The starting binder covers a largely hydrophobic helical surface near the N-terminus of its target, a C-type lectin domain-containing protein from Atherinomorphae. It is a minibinder of 87 residues that meets this surface with its first two helices.

Target sequence: MYTSIYIKNVFLHVFLLLQTLFLLTTDKSFQQGWVYFGSSLYFISSTKLPWLQSRDDCQQRGADLVIINSKEEQNFMGKFHRLTWIGLTHKAETMKWNWVDGTLLTESYWGQGEPNGHTTRNITCVEIRFFQQENSWNDIRCYEQNFWICEKNAL

Starting binder: DEERRELLRMRYVYAKRAAADLMEAGEELLRMEEEGDGEEDEDERRERERLERKFEAAYEFIKWMHDGPRDLEELERAYREYQRAMR

Backbone model:
Amino acid sequence: MYTSIYIKNVFLHVFLLLQTLFLLTTDKSFQQGWVYFGSSLYFISSTKLPWLQSRDDCQQRGADLVIINSKEEQNFMGKFHRLTWIGLTHKAETMKWNWVDGTLLTESYWGQGEPNGHTTRNITCVEIRFFQQENSWNDIRCYEQNFWICEKNAL
Amino acid sequence: DEERRELLRMRYVYAKRAAADLMEAGEELLRMEEEGDGEEDEDERRERERLERKFEAAYEFIKWMHDGPRDLEELERAYREYQRAMR
Repeated sequence: MYTSIYIKNVFLHVFLLLQTLFLLTTDKSFQQGWVYFGSSLYFISSTKLPWLQSRDDCQQRGADLVIINSKEEQNFMGKFHRLTWIGLTHKAETMKWNWVDGTLLTESYWGQGEPNGHTTRNITCVEIRFFQQENSWNDIRCYEQNFWICEKNAL
Repeated sequence: DEERRELLRMRYVYAKRAAADLMEAGEELLRMEEEGDGEEDEDERRERERLERKFEAAYEFIKWMHDGPRDLEELERAYREYQRAMR
């Protein structure tokens, strides 16, 4: 037997879901193939580019390469099942991992044995490689070609 | 492209129809609870259970629309199945 509190909560949830679906039909970003998750819109490439060119593409779309801020966001990235650039690089000058917005890496999802330092004297970039598992990141040379994901705020 | 735009449009159209069904069943369930005196006969129980099935079927369908059918064929098949559940 359903309680009145449950029924009213479902009404509210359905109202919010309809608002989201309506935005998908009218918002230019959604019509251009952006996918909504959390508070952000994501564009998943259908082609491969080196990291820097992938970033340029995102910036031309009014976005930047994805920054992973949560476990939920990391798990969402894995659903595309592709070798994929994210917005993280190792800067030789600082010897630190930085996101494209300049912030330092804190929470990470490195694959087993990663980062392994194969390119310790070069600038390295981060890909989602082991996308069937949560800990999926790998460090590789930035000139390799991968798919990429752009992120921009939904509001 | 045109197929993707049509998919997005029909997702909203069918979700809106299911939301109307959900609200109709939900409002009647709320009315039955408010107007009842705490004793429910067999006919009232059957009607309540029927409305609860319809309410939940509509809710599950709307939630599935939010996760996104992959193409129009999948969407149309799912909507036909939903309509059967609402009988």

Nothing here has been measured: the structures and all effects on binding are computed predictions.

## Variant 1: Y59E

Binder Y59, in helix 2, lies against target V10, H13 and V14 and hydrogen-bonds to H13. Glutamate here is predicted to weaken binding. The modelled placement is too uncertain to describe new contacts, but a charge probably substitutes poorly for a ring beside two valines.

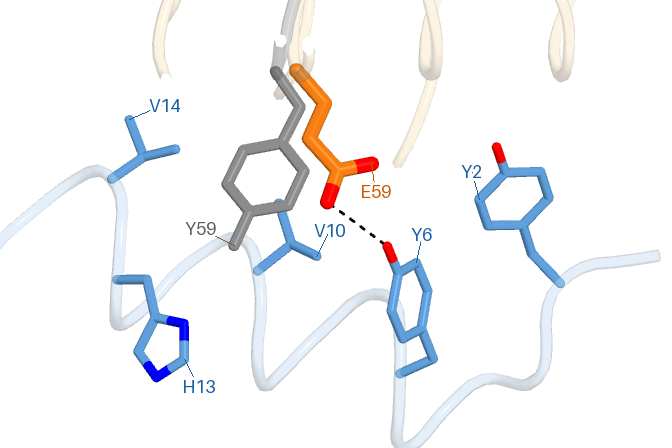
Y59E near target Y2, Y6, V10, H13 and V14, with the old side chain gray, the new one orange and target residues blue. Here and below, any dashes link polar atoms that lie close in one sampled model; the text follows the consensus of the predictions, so the two can differ.

## Variant 2: R48K and K63R

In helix 2, binder R48 touches target M1, and K63 touches target H13. Exchanging these basic side chains leaves predicted binding about the same. R63 keeps its contact while K48 only grazes M1, suggesting that close contact there is dispensable.

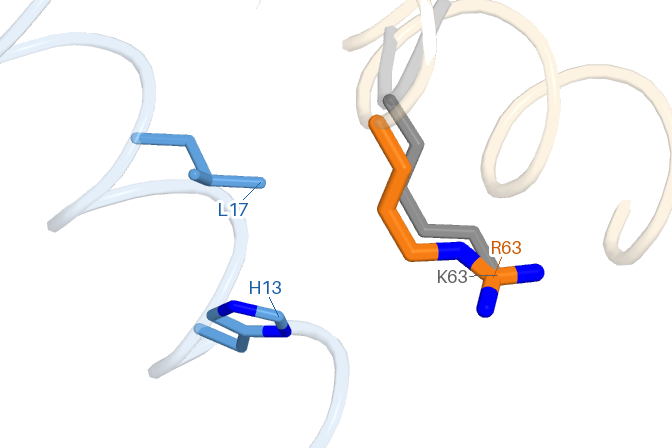
K63R beside target H13 and L17.

## Variant 3: R9Q

Binder R9, in helix 1, only brushes target T25. The glutamine variant outperforms the start in silico and becomes the best design so far.

Q9 rests against target F30, V35 and Y36 and hydrogen-bonds to the Y36 backbone. Binder R5, E6 and M10 also gain contacts, with target Y36, K79 and F80 respectively. A neutral amide can pair with a strand's exposed backbone, which may settle this end of the helix.

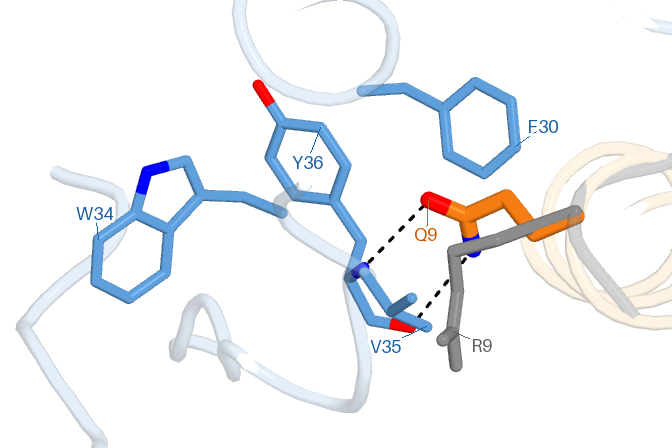
R9Q with target F30, W34, V35 and Y36, the old binder superimposed on the new pose.

## Variant 4: K16R

Binder K16, in helix 1, scarcely reaches target L18. Arginine makes no appreciable difference to predicted binding and is not kept. Although binder E76 gains a salt bridge to target K79, R16 itself remains marginal, which may explain the tie.

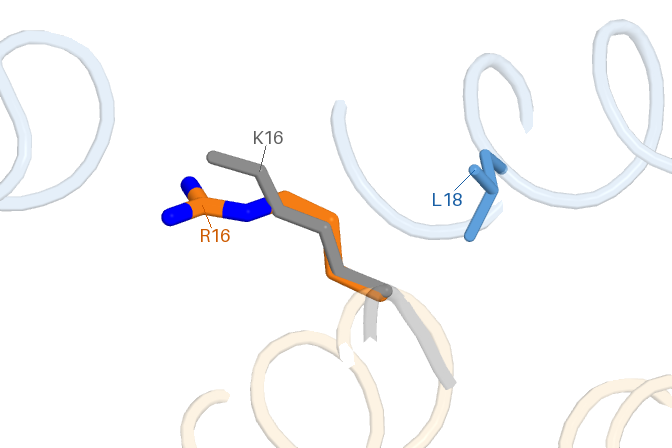
K16R near target L18.

## Variant 5: Q9V

Valine replaces the binder glutamine that contacts target F30, V35 and Y36. This variant is predicted to bind more weakly, so Q9 stays. V9 merely skims target T25, and the contacts gained by binder R5, E6 and M10 disappear. Neither arginine nor valine engages the strand, suggesting that glutamine's length and amide both matter.

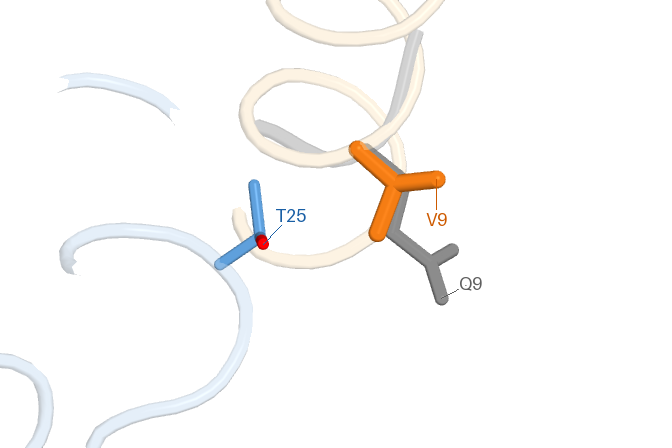
Q9V near target T25, the old binder superimposed on the new pose.

## Variant 6: K16R and Q83A

Binder K16 grazes target L18, while Q83, in helix 3, touches and hydrogen-bonds to target H81. The pair of substitutions performs on a par with the best design so far in silico. Both new side chains make minimal contact, so the lost hydrogen bond seems to contribute little.

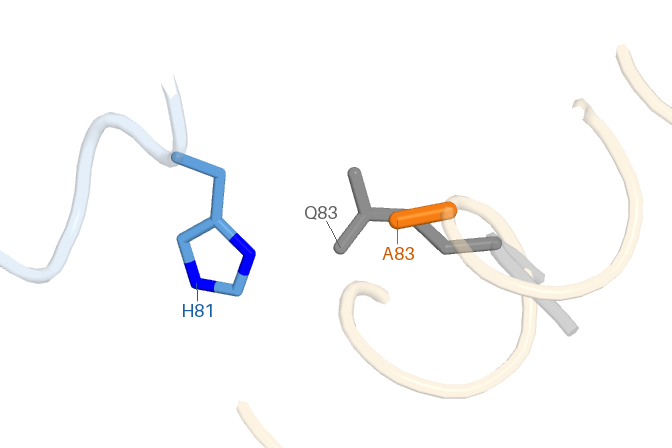
Q83A beside target H81.

## Variant 7: L29Y and F55W

Binder L29, in helix 1, touches target I7, and F55, in helix 2, sits among target Y2, Y6, I7, V10 and F11. Enlarging both has little predicted effect. W55 keeps the same partners, and Y29 hydrogen-bonds to the target Y2 backbone as binder E52 loses that bond. Gains and losses may cancel.

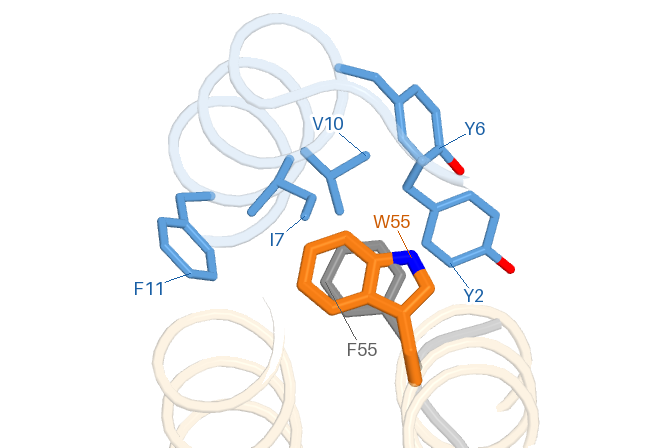
F55W among target Y2, Y6, I7, V10 and F11.

## Variant 8: E52F

Binder E52, in helix 2, contacts target M1 and Y2 and hydrogen-bonds to the Y2 backbone. With phenylalanine, predicted binding is essentially unchanged. The ring lies against target Y6 instead, perhaps compensating for contacts lost at the chain's tip.

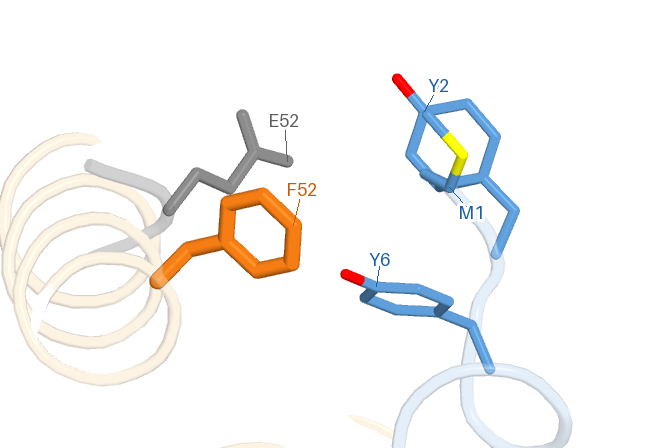
E52F with target M1, Y2 and Y6.

## Variant 9: R17L

Binder R17, in helix 1, touches target F80 and R82 and hydrogen-bonds to the F80 backbone, with its positive charge near that of R82. Leucine is predicted to strengthen binding greatly, and joins Q9 in the best design so far.

Binder L17 nestles against target I44, S46, F80 and R82, and its backbone hydrogen-bonds to R82. Binder D21 gains a salt bridge to the same arginine, while V13 and Y14 reach target V35 and F80 respectively. The likely benefit is twofold: charge repulsion goes, and a nonpolar side chain fits a partly hydrophobic site.

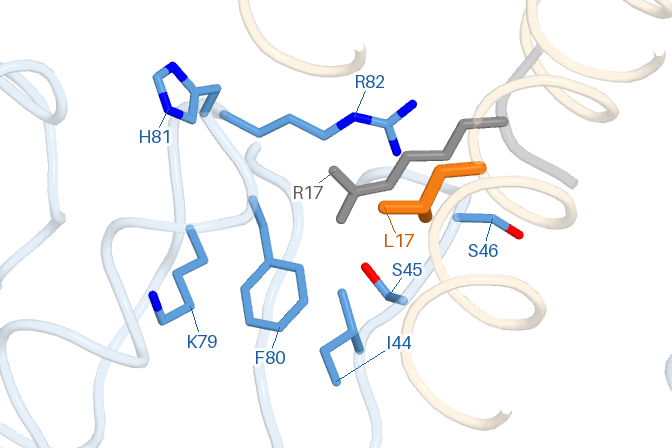
R17L with target I44, S46, F80 and R82 and their neighbors.

## Variant 10: L17F

Phenylalanine replaces the binder leucine lying against target I44, S46, F80 and R82. The variant underperforms in silico. F17 loses the S46 contact and the backbone hydrogen bond to R82, and binder D21 loses its salt bridge. Hydrophobicity alone seems insufficient, as the ring may be too bulky to preserve the surrounding geometry.

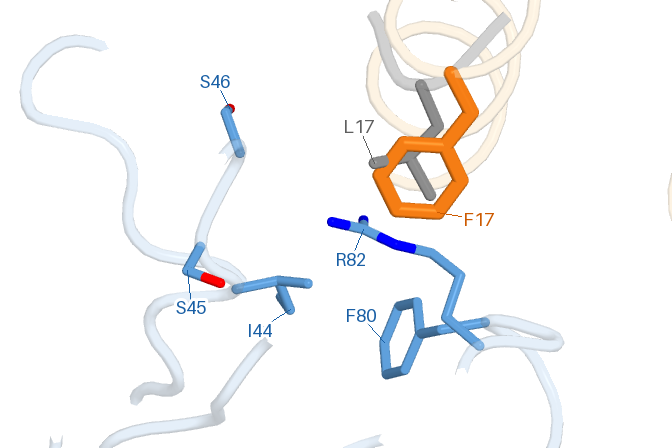
L17F with target I44, S45, S46, F80 and R82.

## Variant 11: E52W

Binder E52, still touching target M1 and Y2, becomes tryptophan. Predicted binding holds about level. W52 contacts target Y6 and I7, apparently trading one set of interactions for another, much as phenylalanine does.

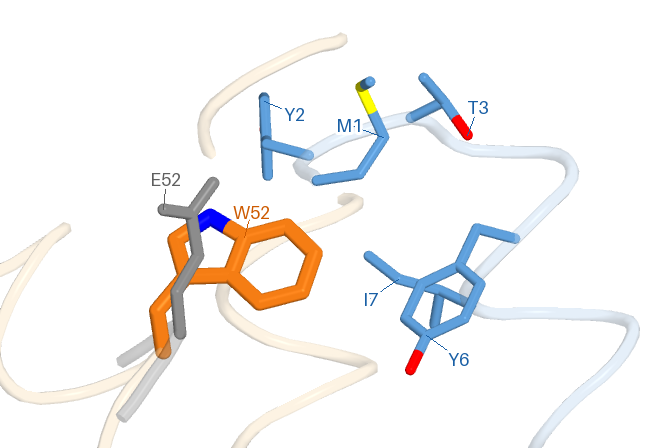
E52W with target M1, Y2, T3, Y6 and I7.

## Variant 12: E27L

Binder E27, in helix 1, leans on target F11. Leucine neither strengthens nor weakens predicted binding noticeably. It touches the same ring and finds no further partner, which may be why the extra hydrophobicity adds little.

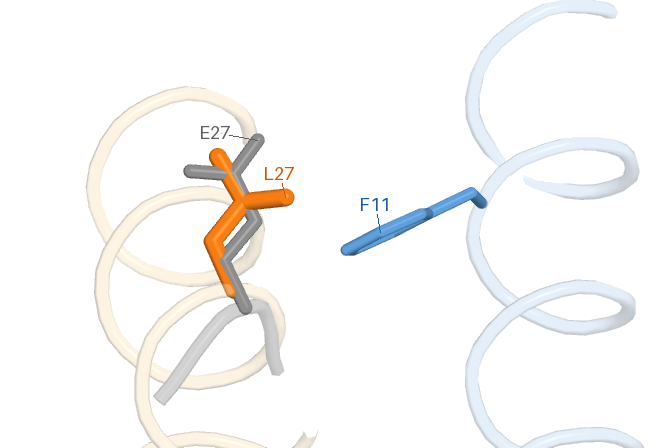
E27L beside target F11.

## Variant 13: H66F

Binder H66, in helix 2, touches target L17 and hydrogen-bonds to target T20. The phenylalanine variant roughly matches the best design so far in silico. F66 contacts both residues without the hydrogen bond, so either ring appears adequate.

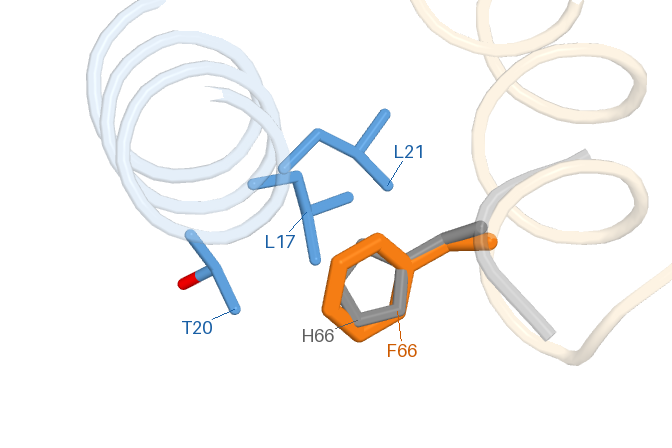
H66F with target L17, T20 and L21.

## Variant 14: D21I and E52L

Binder D21, in helix 1, forms the salt bridge to target R82, and E52 contacts target M1 and Y2. Making both nonpolar is predicted to weaken binding sharply. Neither new residue holds a lasting contact, and binder L17 loses its backbone hydrogen bond to R82. Position 52 tolerates other substitutions, making D21I the likelier cause, but this variant cannot separate the two.

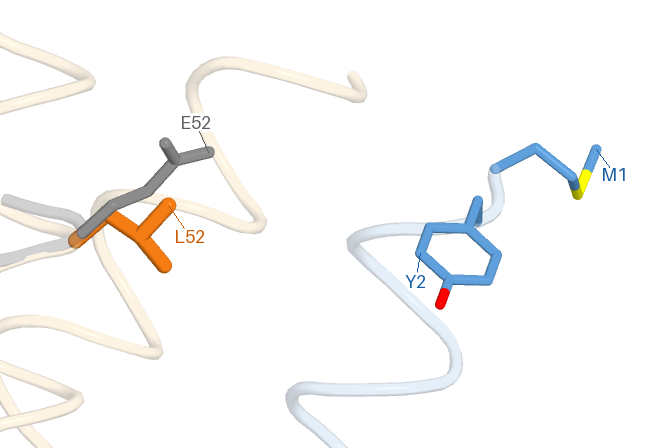
E52L near target M1 and Y2.

## Variant 15: D21N

Binder D21, the partner of target R82, becomes asparagine, which is similar in size but neutral. This variant is predicted to bind far more weakly. N21 makes no stable contact, and the hydrogen bond from the binder L17 backbone to R82 vanishes again. The negative charge probably holds that arginine in place for both interactions.

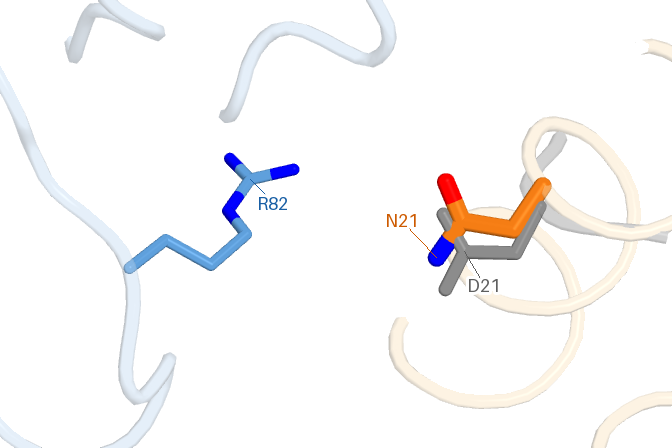
D21N near target R82.

## Variant 16: K16R and E28K

In helix 1, binder K16 now lightly brushes target L18, G33, F43 and I44, while E28 has no consistent target contact. The double substitution is predicted to bind more tightly, and both changes are kept.

R16 lies against target F43 and hydrogen-bonds to the I44 backbone, and binder L8 gains contact with target F30. K16R is neutral in variants 4 and 6, so R17L may have brought this strand within reach. K28 makes no lasting contact but could act through charge, so neither substitution can take sole credit.

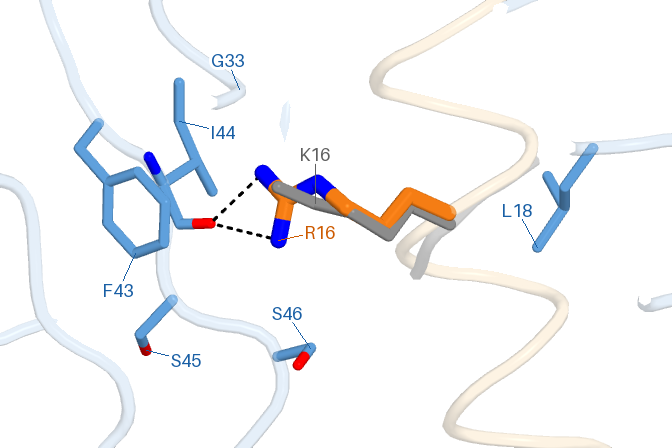
K16R with target L18, G33, F43, I44, S45 and S46.

## The final design

Variant 16 is the best overall. It carries R9Q, K16R, R17L and E28K and far outperforms the start in silico, with a confidently modelled interface.

Final binder: DEERRELLQMRYVYARLAAADLMEAGEKLLRMEEEGDGEEDEDERRERERLERKFEAAYEFIKWMHDGPRDLEELERAYREYQRAMR

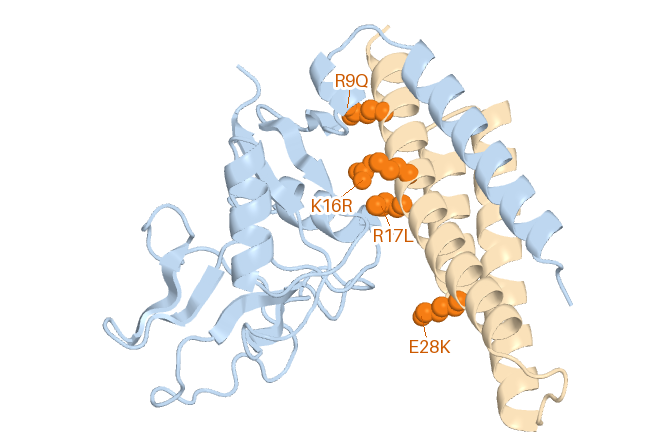
The final complex, with the target pale blue, the binder pale orange and side chains that differ from the start as orange spheres.

Along the target's N-terminal helical surface, the predictions favor nonpolar and aromatic coverage, supplied by binder L22, L29, L30, F55, Y59 and I62. Glutamate at binder position 59 is disfavored, while the larger or more hydrophobic residues tried at 27, 29, 52, 55 and 66 bring no clear gain.

The predicted gains lie instead at the target's strands and around its R82. Here the predictions favor glutamine at binder position 9 to bond with the target Y36 backbone, leucine at 17 against target I44, and negatively charged aspartate at 21 to pair with target R82. In that setting, arginine at 16 together with lysine at 28 is also favored. They argue against arginine or valine at 9, a positive charge or bulky ring at 17, and loss of the charge at 21.